# Substitutions in a nanobody against a Micromonosporaceae nucleotidyl transferase domain protein

## The starting design

The starting design is a 124-residue nanobody (VHH) whose CDR loops sit against a largely helical surface of the target, a polymerase nucleotidyl transferase domain-containing protein from Micromonosporaceae. All structures are predicted, and all effects on binding are inferred from scoring their interfaces rather than measured.

Target sequence: MTYAALLARAEADPDVVGVILSGSKARGTDGPHSDWDVHVVVREQTPRWTGSHTRELDTAVLTLAALADVSDRWARYAYRGAVVLLDRGGIAELVHAQATLSPAEVDPFVREELDGYINFVYRAAKSRRDGHHDLARLDELEAGPWFLWTLFALYGRVRPYNKYLRWELDNHPLPAPWTFERLVSTPSAVFTDLERLARSRGYGDVFDAWEDLDLLR

Starting nanobody: QVQLVESGGGLVQAGDSLRVSCAGSGFFSKMRAAGWFRQAPGKEREFVASITLYGGTNYADSVRGRFTISRDNAESMMYLQMNSLKPEDTAVYYCAAAKIRSTHADYPENYDYWGQGTQVTVSS

Numbering is sequential along each chain and follows no antibody scheme. In CDR1, Arg32 forms a salt bridge with target Asp115 and rests against target Trp210. In CDR2, Thr52 touches and hydrogen-bonds to target Glu112, while Tyr54 lies across target Arg111, Asp115 and Val206.

In CDR3, Ile100 meets target Arg123, and Thr103 hydrogen-bonds to target Glu142. Between them, Arg101 engages the target extensively: it pairs with Glu112 and Asp115, hydrogen-bonds to the Glu112 backbone and lies against Asn119 and Trp146. Its own backbone bonds to target Asn119 and Arg123.

Each trial modifies the parent sequence, meaning the best design so far, and is compared with it. All substitutions are in the nanobody.

## Trial 1: R32K/Y54F/R101K

The predicted effect of R32K/Y54F/R101K is strongly negative, and the variant cannot be placed reliably on the target. Lysine keeps the charge that both arginines present to target Asp115, but has less reach and hydrogen-bonding capacity, while phenylalanine lacks the Tyr54 hydroxyl. Any of these apparently conservative changes could be responsible.

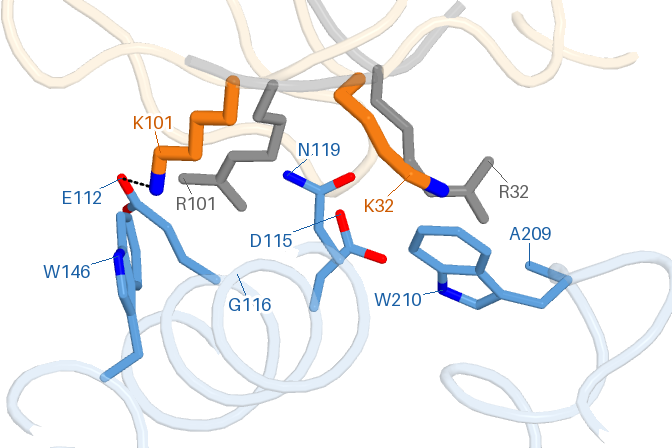
R101K and R32K near target Glu112, Asp115 and Trp210, with old side chains in gray, new ones in orange and target residues in blue. The close-ups each come from a single predicted structure, whose polar contacts are dashed; the description keeps to bonds found in a majority of the models.

## Trial 2: G55S/R101S/S102Y

With G55S/R101S/S102Y, predicted affinity is far lower, and no dependable binding mode emerges. Serine is too short and lacks the charge to reproduce the Arg101 salt bridges. Gly55 only grazes target Glu112, as Ser102 does target Phe120 and Arg123, so enlarging them may add crowding.

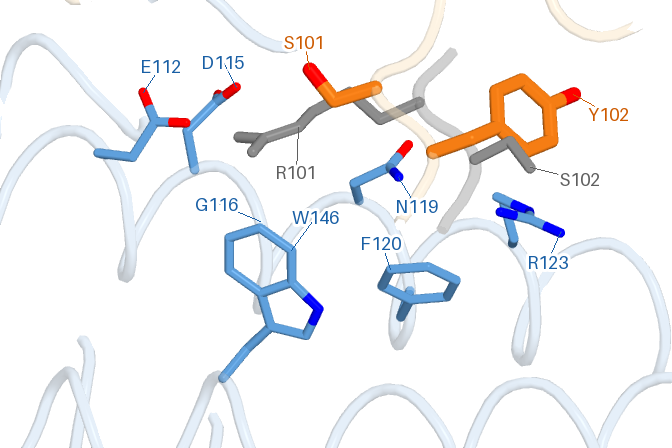
R101S and S102Y with target Glu112, Asp115, Phe120 and Arg123.

## Trial 3: R101N

R101N alone is far inferior by the score, leaving the nanobody's placement uncertain. Short, neutral asparagine probably gives up both the pairing with target Glu112 and Asp115 and much of the packing against target Trp146. A change at position 101 could therefore be enough to explain the preceding losses.

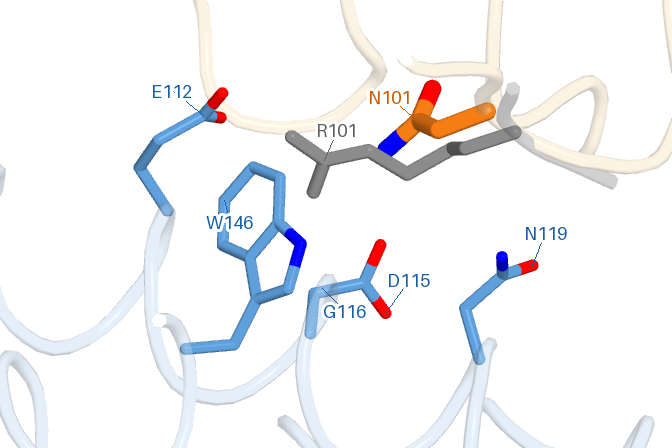
R101N, overlaid on the parent's pose, beside target Glu112, Asp115 and Trp146.

## Trial 4: T52R/Y54H/G56R

T52R/Y54H/G56R sharply lowers predicted affinity and yields no trustworthy complex. Arginines near target Glu112 might seem complementary, but they replace a compact hydrogen-bonding threonine and a glycine that just brushes it. Excess bulk is a plausible cause, as is losing the Tyr54 packing.

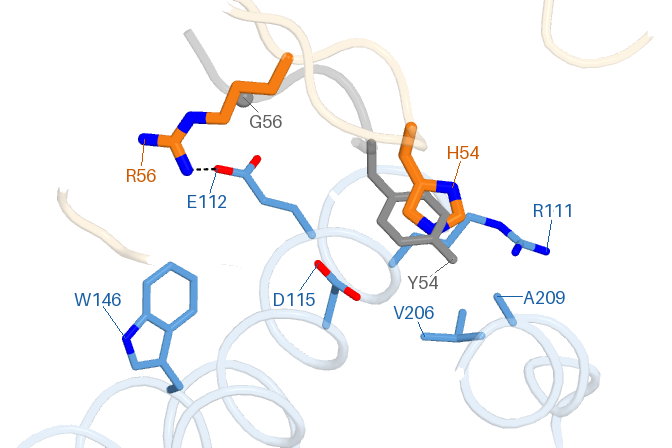
Y54H and G56R with target Arg111, Glu112, Asp115 and Val206.

## Trial 5: R32F/G55Y/S102K

For R32F/G55Y/S102K, the predicted effect is large and negative, with the binding geometry unresolved. Phenylalanine could in principle meet target Trp210, but cannot replace the Arg32 salt bridge to target Asp115. The larger side chains at the lightly engaged positions 55 and 102 may also contribute.

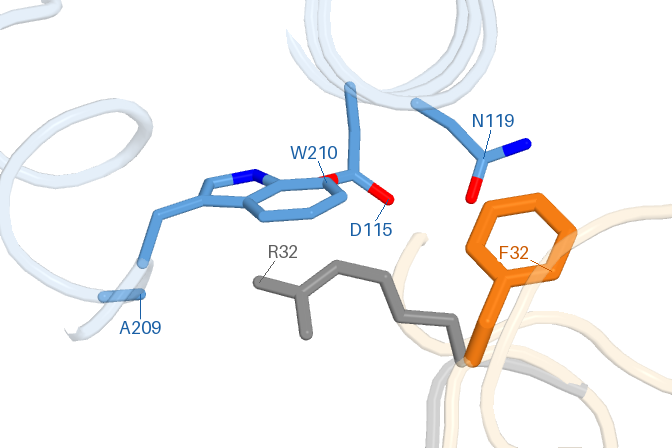
R32F, superimposed on the parent's pose, near target Asp115 and Trp210.

## Trial 6: T52S

T52S gives higher predicted affinity and is carried forward. Serine retains the hydrogen bond to target Glu112, while shedding a methyl group and the packing against that residue. Elsewhere, Thr103 gains packing against target Glu142, and Arg101 loses its bond to the target's Glu112 backbone and its salt bridge to Asp115. The smaller residue may let the loops settle differently, although these mixed changes do not clearly explain the gain.

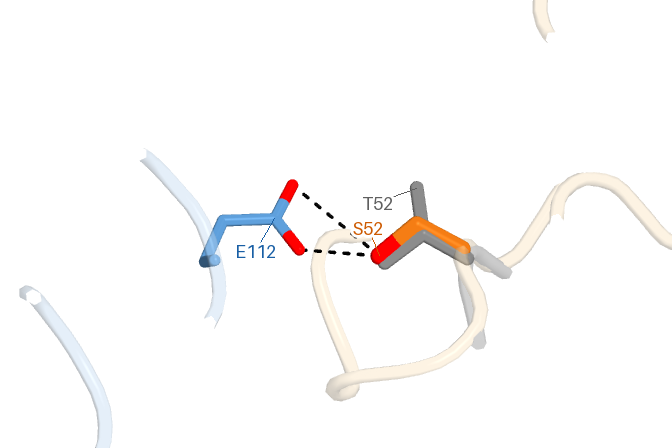
T52S beside target Glu112.

## Trial 7: D106I

By the score, D106I is inferior to the new parent sequence. Neither residue at this CDR3 position keeps a steady contact with the target, so the contacts offer no explanation.

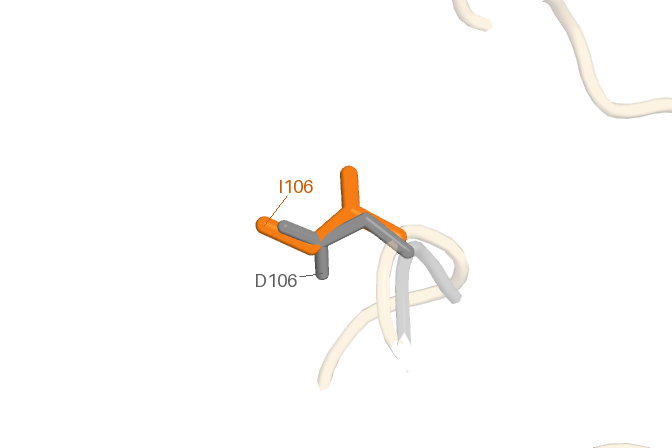
D106I, with no target residue near enough to draw.

## Trial 8: L53R/G56S/T103R

Predicted affinity is much lower with L53R/G56S/T103R, and the model finds no convincing arrangement. In the parent sequence, Leu53 has no lasting target contact, Gly56 skims target Glu112 and Thr103 rests against target Glu142. Without a reliable structure, the loss cannot be assigned to one substitution.

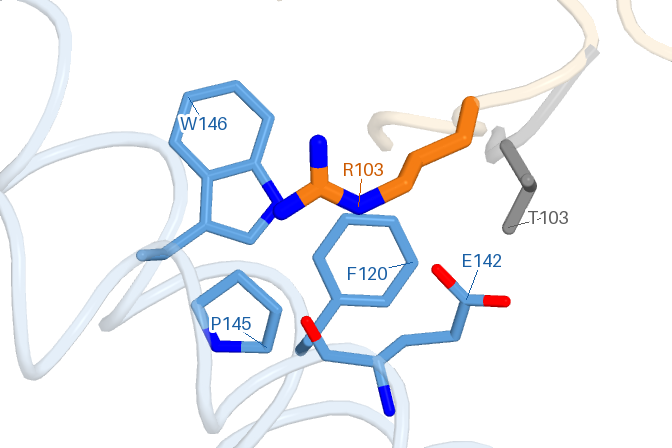
T103R, placed in the parent's pose, with target Phe120, Glu142 and Trp146.

## Trial 9: G56T/T103R/D106G

G56T/T103R/D106G has a strongly negative predicted effect, and the new contacts cannot be determined. A branched threonine may fit poorly beside target Glu112, or glycine at 106 may loosen CDR3. The contribution of arginine near target Glu142 is again not isolated.

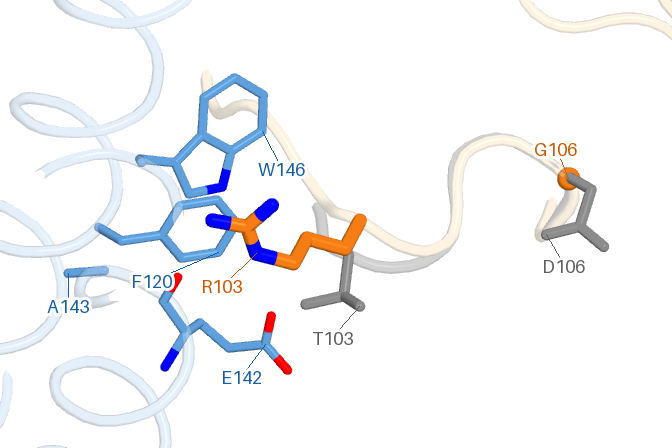
T103R and D106G, overlaid on the parent's pose, with target Phe120, Glu142 and Trp146.

## Trial 10: R32Y/R101H/T103S

The R32Y/R101H/T103S variant is greatly inferior by the score and has no well-defined orientation. Tyrosine and mostly neutral histidine replace the arginines paired with target Asp115 and Glu112, respectively. Losing those charges probably matters more than trimming Thr103 beside target Glu142.

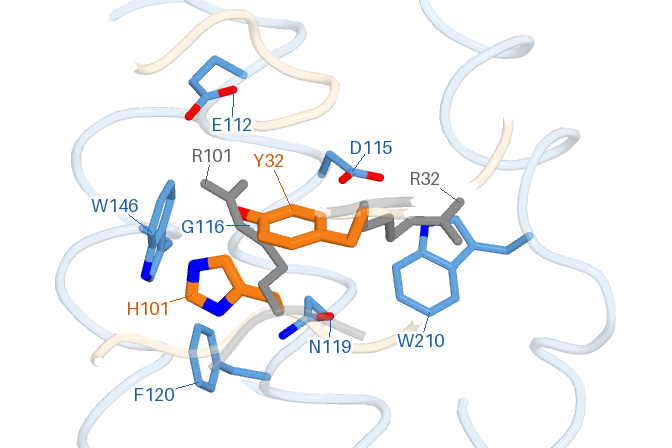
R101H and R32Y, set in the parent's pose, near target Glu112, Asp115, Trp146 and Trp210.

## Trial 11: R32G/S52R/G56P

R32G/S52R/G56P leaves predicted affinity far lower, with no credible bound structure. Glycine removes the side chain that meets target Asp115 and Trp210, arginine displaces the small hydroxyl partner of target Glu112, and proline restricts the CDR2 backbone. Each could be disruptive, and the parent sequence still carries only T52S.

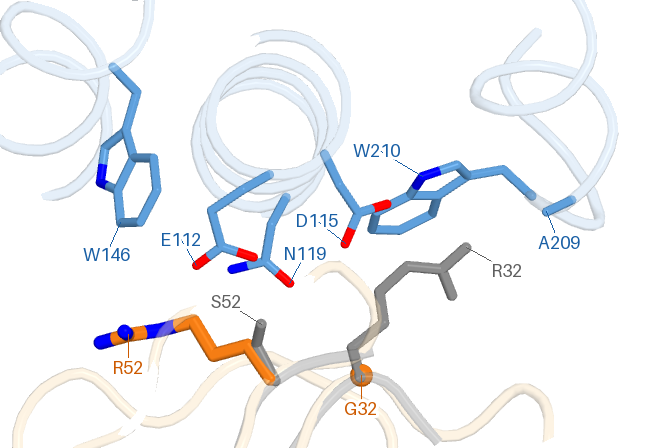
R32G and S52R, superimposed on the parent's pose, with target Glu112, Asp115 and Trp210.

## Trial 12: G56S/I100L/T103R

The predicted effect of G56S/I100L/T103R is positive, and all three substitutions are kept. Ser56 rests against target Glu112, which glycine scarcely reaches. Leu100 preserves the contacts that isoleucine makes in the parent sequence with target Tyr122, Arg123 and Trp210, and adds target Asn119. Arg103 maintains packing against target Glu142 and gains a salt bridge to it, while Arg32 now also packs against target Asp115.

Closer fit and charge pairing plausibly share the credit. Trial 8 also contains G56S/T103R, suggesting that L53R is harmful there, that I100L is needed here, or both.

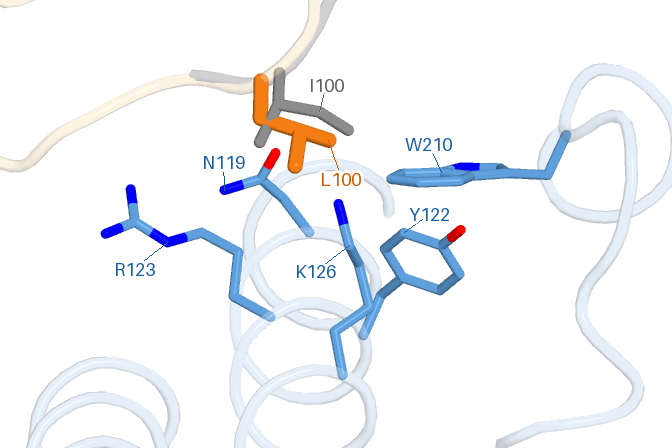
I100L among target Asn119, Tyr122, Arg123 and Trp210.

## Trial 13: A33I/H104Y/Y107L

A33I/H104Y/Y107L is superior by the score and becomes the parent sequence. None of these positions, 33 in CDR1 or 104 and 107 in CDR3, touches the target consistently before or after. Better support for the loops is conceivable, but the contacts leave the gain unexplained.

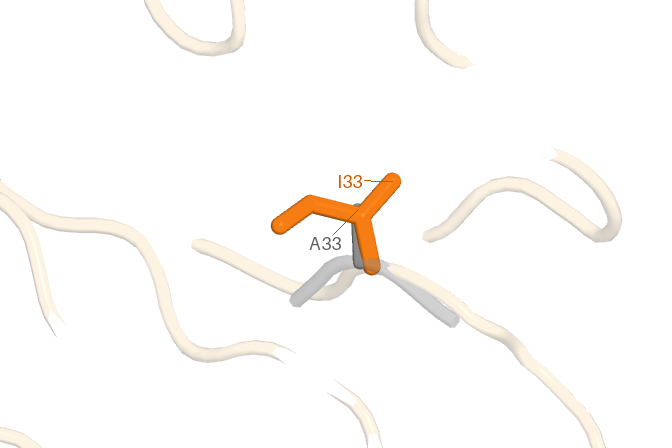
A33I, with no target residue close enough to show.

## Trial 14: R101L

R101L lowers predicted affinity and is not retained. Leucine keeps the backbone hydrogen bonds to target Asn119 and Arg123, along with the parent's packing against target Asn119, Phe120 and Trp146. The salt bridge to target Glu112 disappears, as does a hydrogen bond from Ser102 to target Arg123.

Arginine thus appears to supply both nonpolar surface and charge, of which leucine replaces only the first. That may be why the loss is milder than with asparagine, although the parent sequences differ.

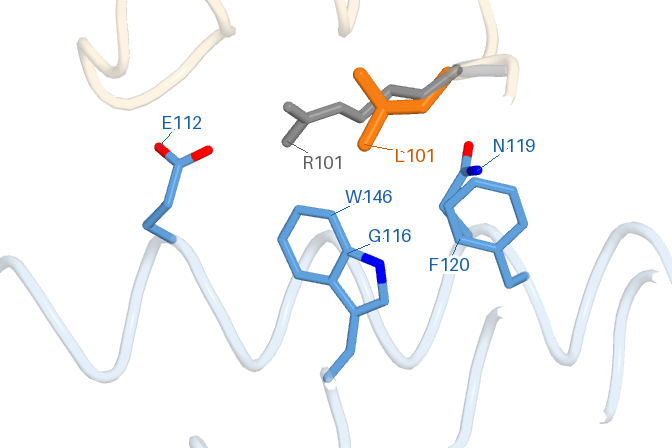
R101L with target Glu112, Asn119, Phe120 and Trp146.

## Trial 15: S52T/R103G/Y104L

For S52T/R103G/Y104L the predicted effect is negative, so the parent sequence stands. Gly103 loses the salt bridge and packing with target Glu142, making only glancing contact with it and target Phe120. Thr52 keeps the hydrogen bond to target Glu112 and regains packing, but reverses a previously favorable substitution. Position 104 still has no steady target contact, making the other two changes the likelier causes.

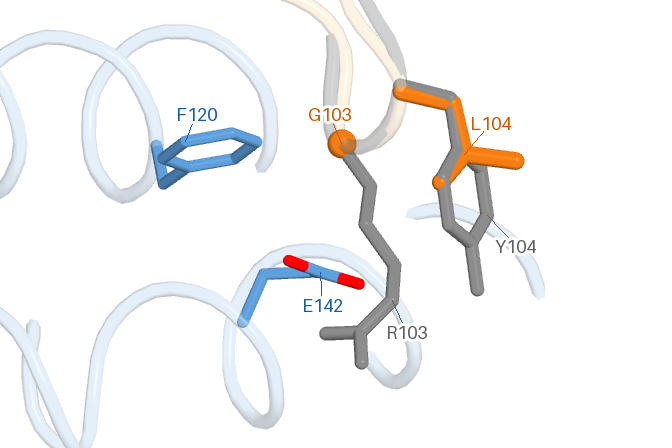
R103G and Y104L with target Phe120 and Glu142.

## The final design

The best design comes from trial 13 and carries A33I/T52S/G56S/I100L/T103R/H104Y/Y107L. It is far superior to the start by the score, and its interface is confidently predicted.

Final nanobody: QVQLVESGGGLVQAGDSLRVSCAGSGFFSKMRIAGWFRQAPGKEREFVASISLYGSTNYADSVRGRFTISRDNAESMMYLQMNSLKPEDTAVYYCAAAKLRSRYADLPENYDYWGQGTQVTVSS

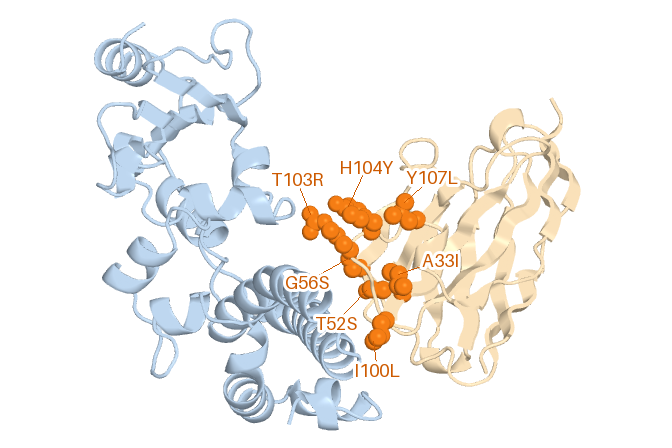
The final complex, with the target in pale blue, the nanobody in pale orange and side chains that differ from the start as orange spheres.

## What the predictions favor

The predictions favor long, positively charged side chains facing the target's acidic residues: nanobody Arg32 at Asp115, Arg101 at Glu112 and Arg103 at Glu142. The evidence is firmest for Arg101, which is tested alone and also lies against target Phe120 and Trp146. Aliphatic Leu100 adds packing against target Tyr122 and Trp210, while aromatic Tyr54 covers target Arg111, Glu112 and Asp115.

Small polar residues complete the modelled interface, with Ser52 and Ser56 beside target Glu112 and Ser102 bonded to target Arg123. The predictions disfavor replacing Arg101 or putting isoleucine at 106. On the weaker evidence of combined substitutions, they also argue against replacing Arg32, cutting Arg103 back to glycine, or introducing arginine and other bulky residues into CDR2, even beside an acidic target residue.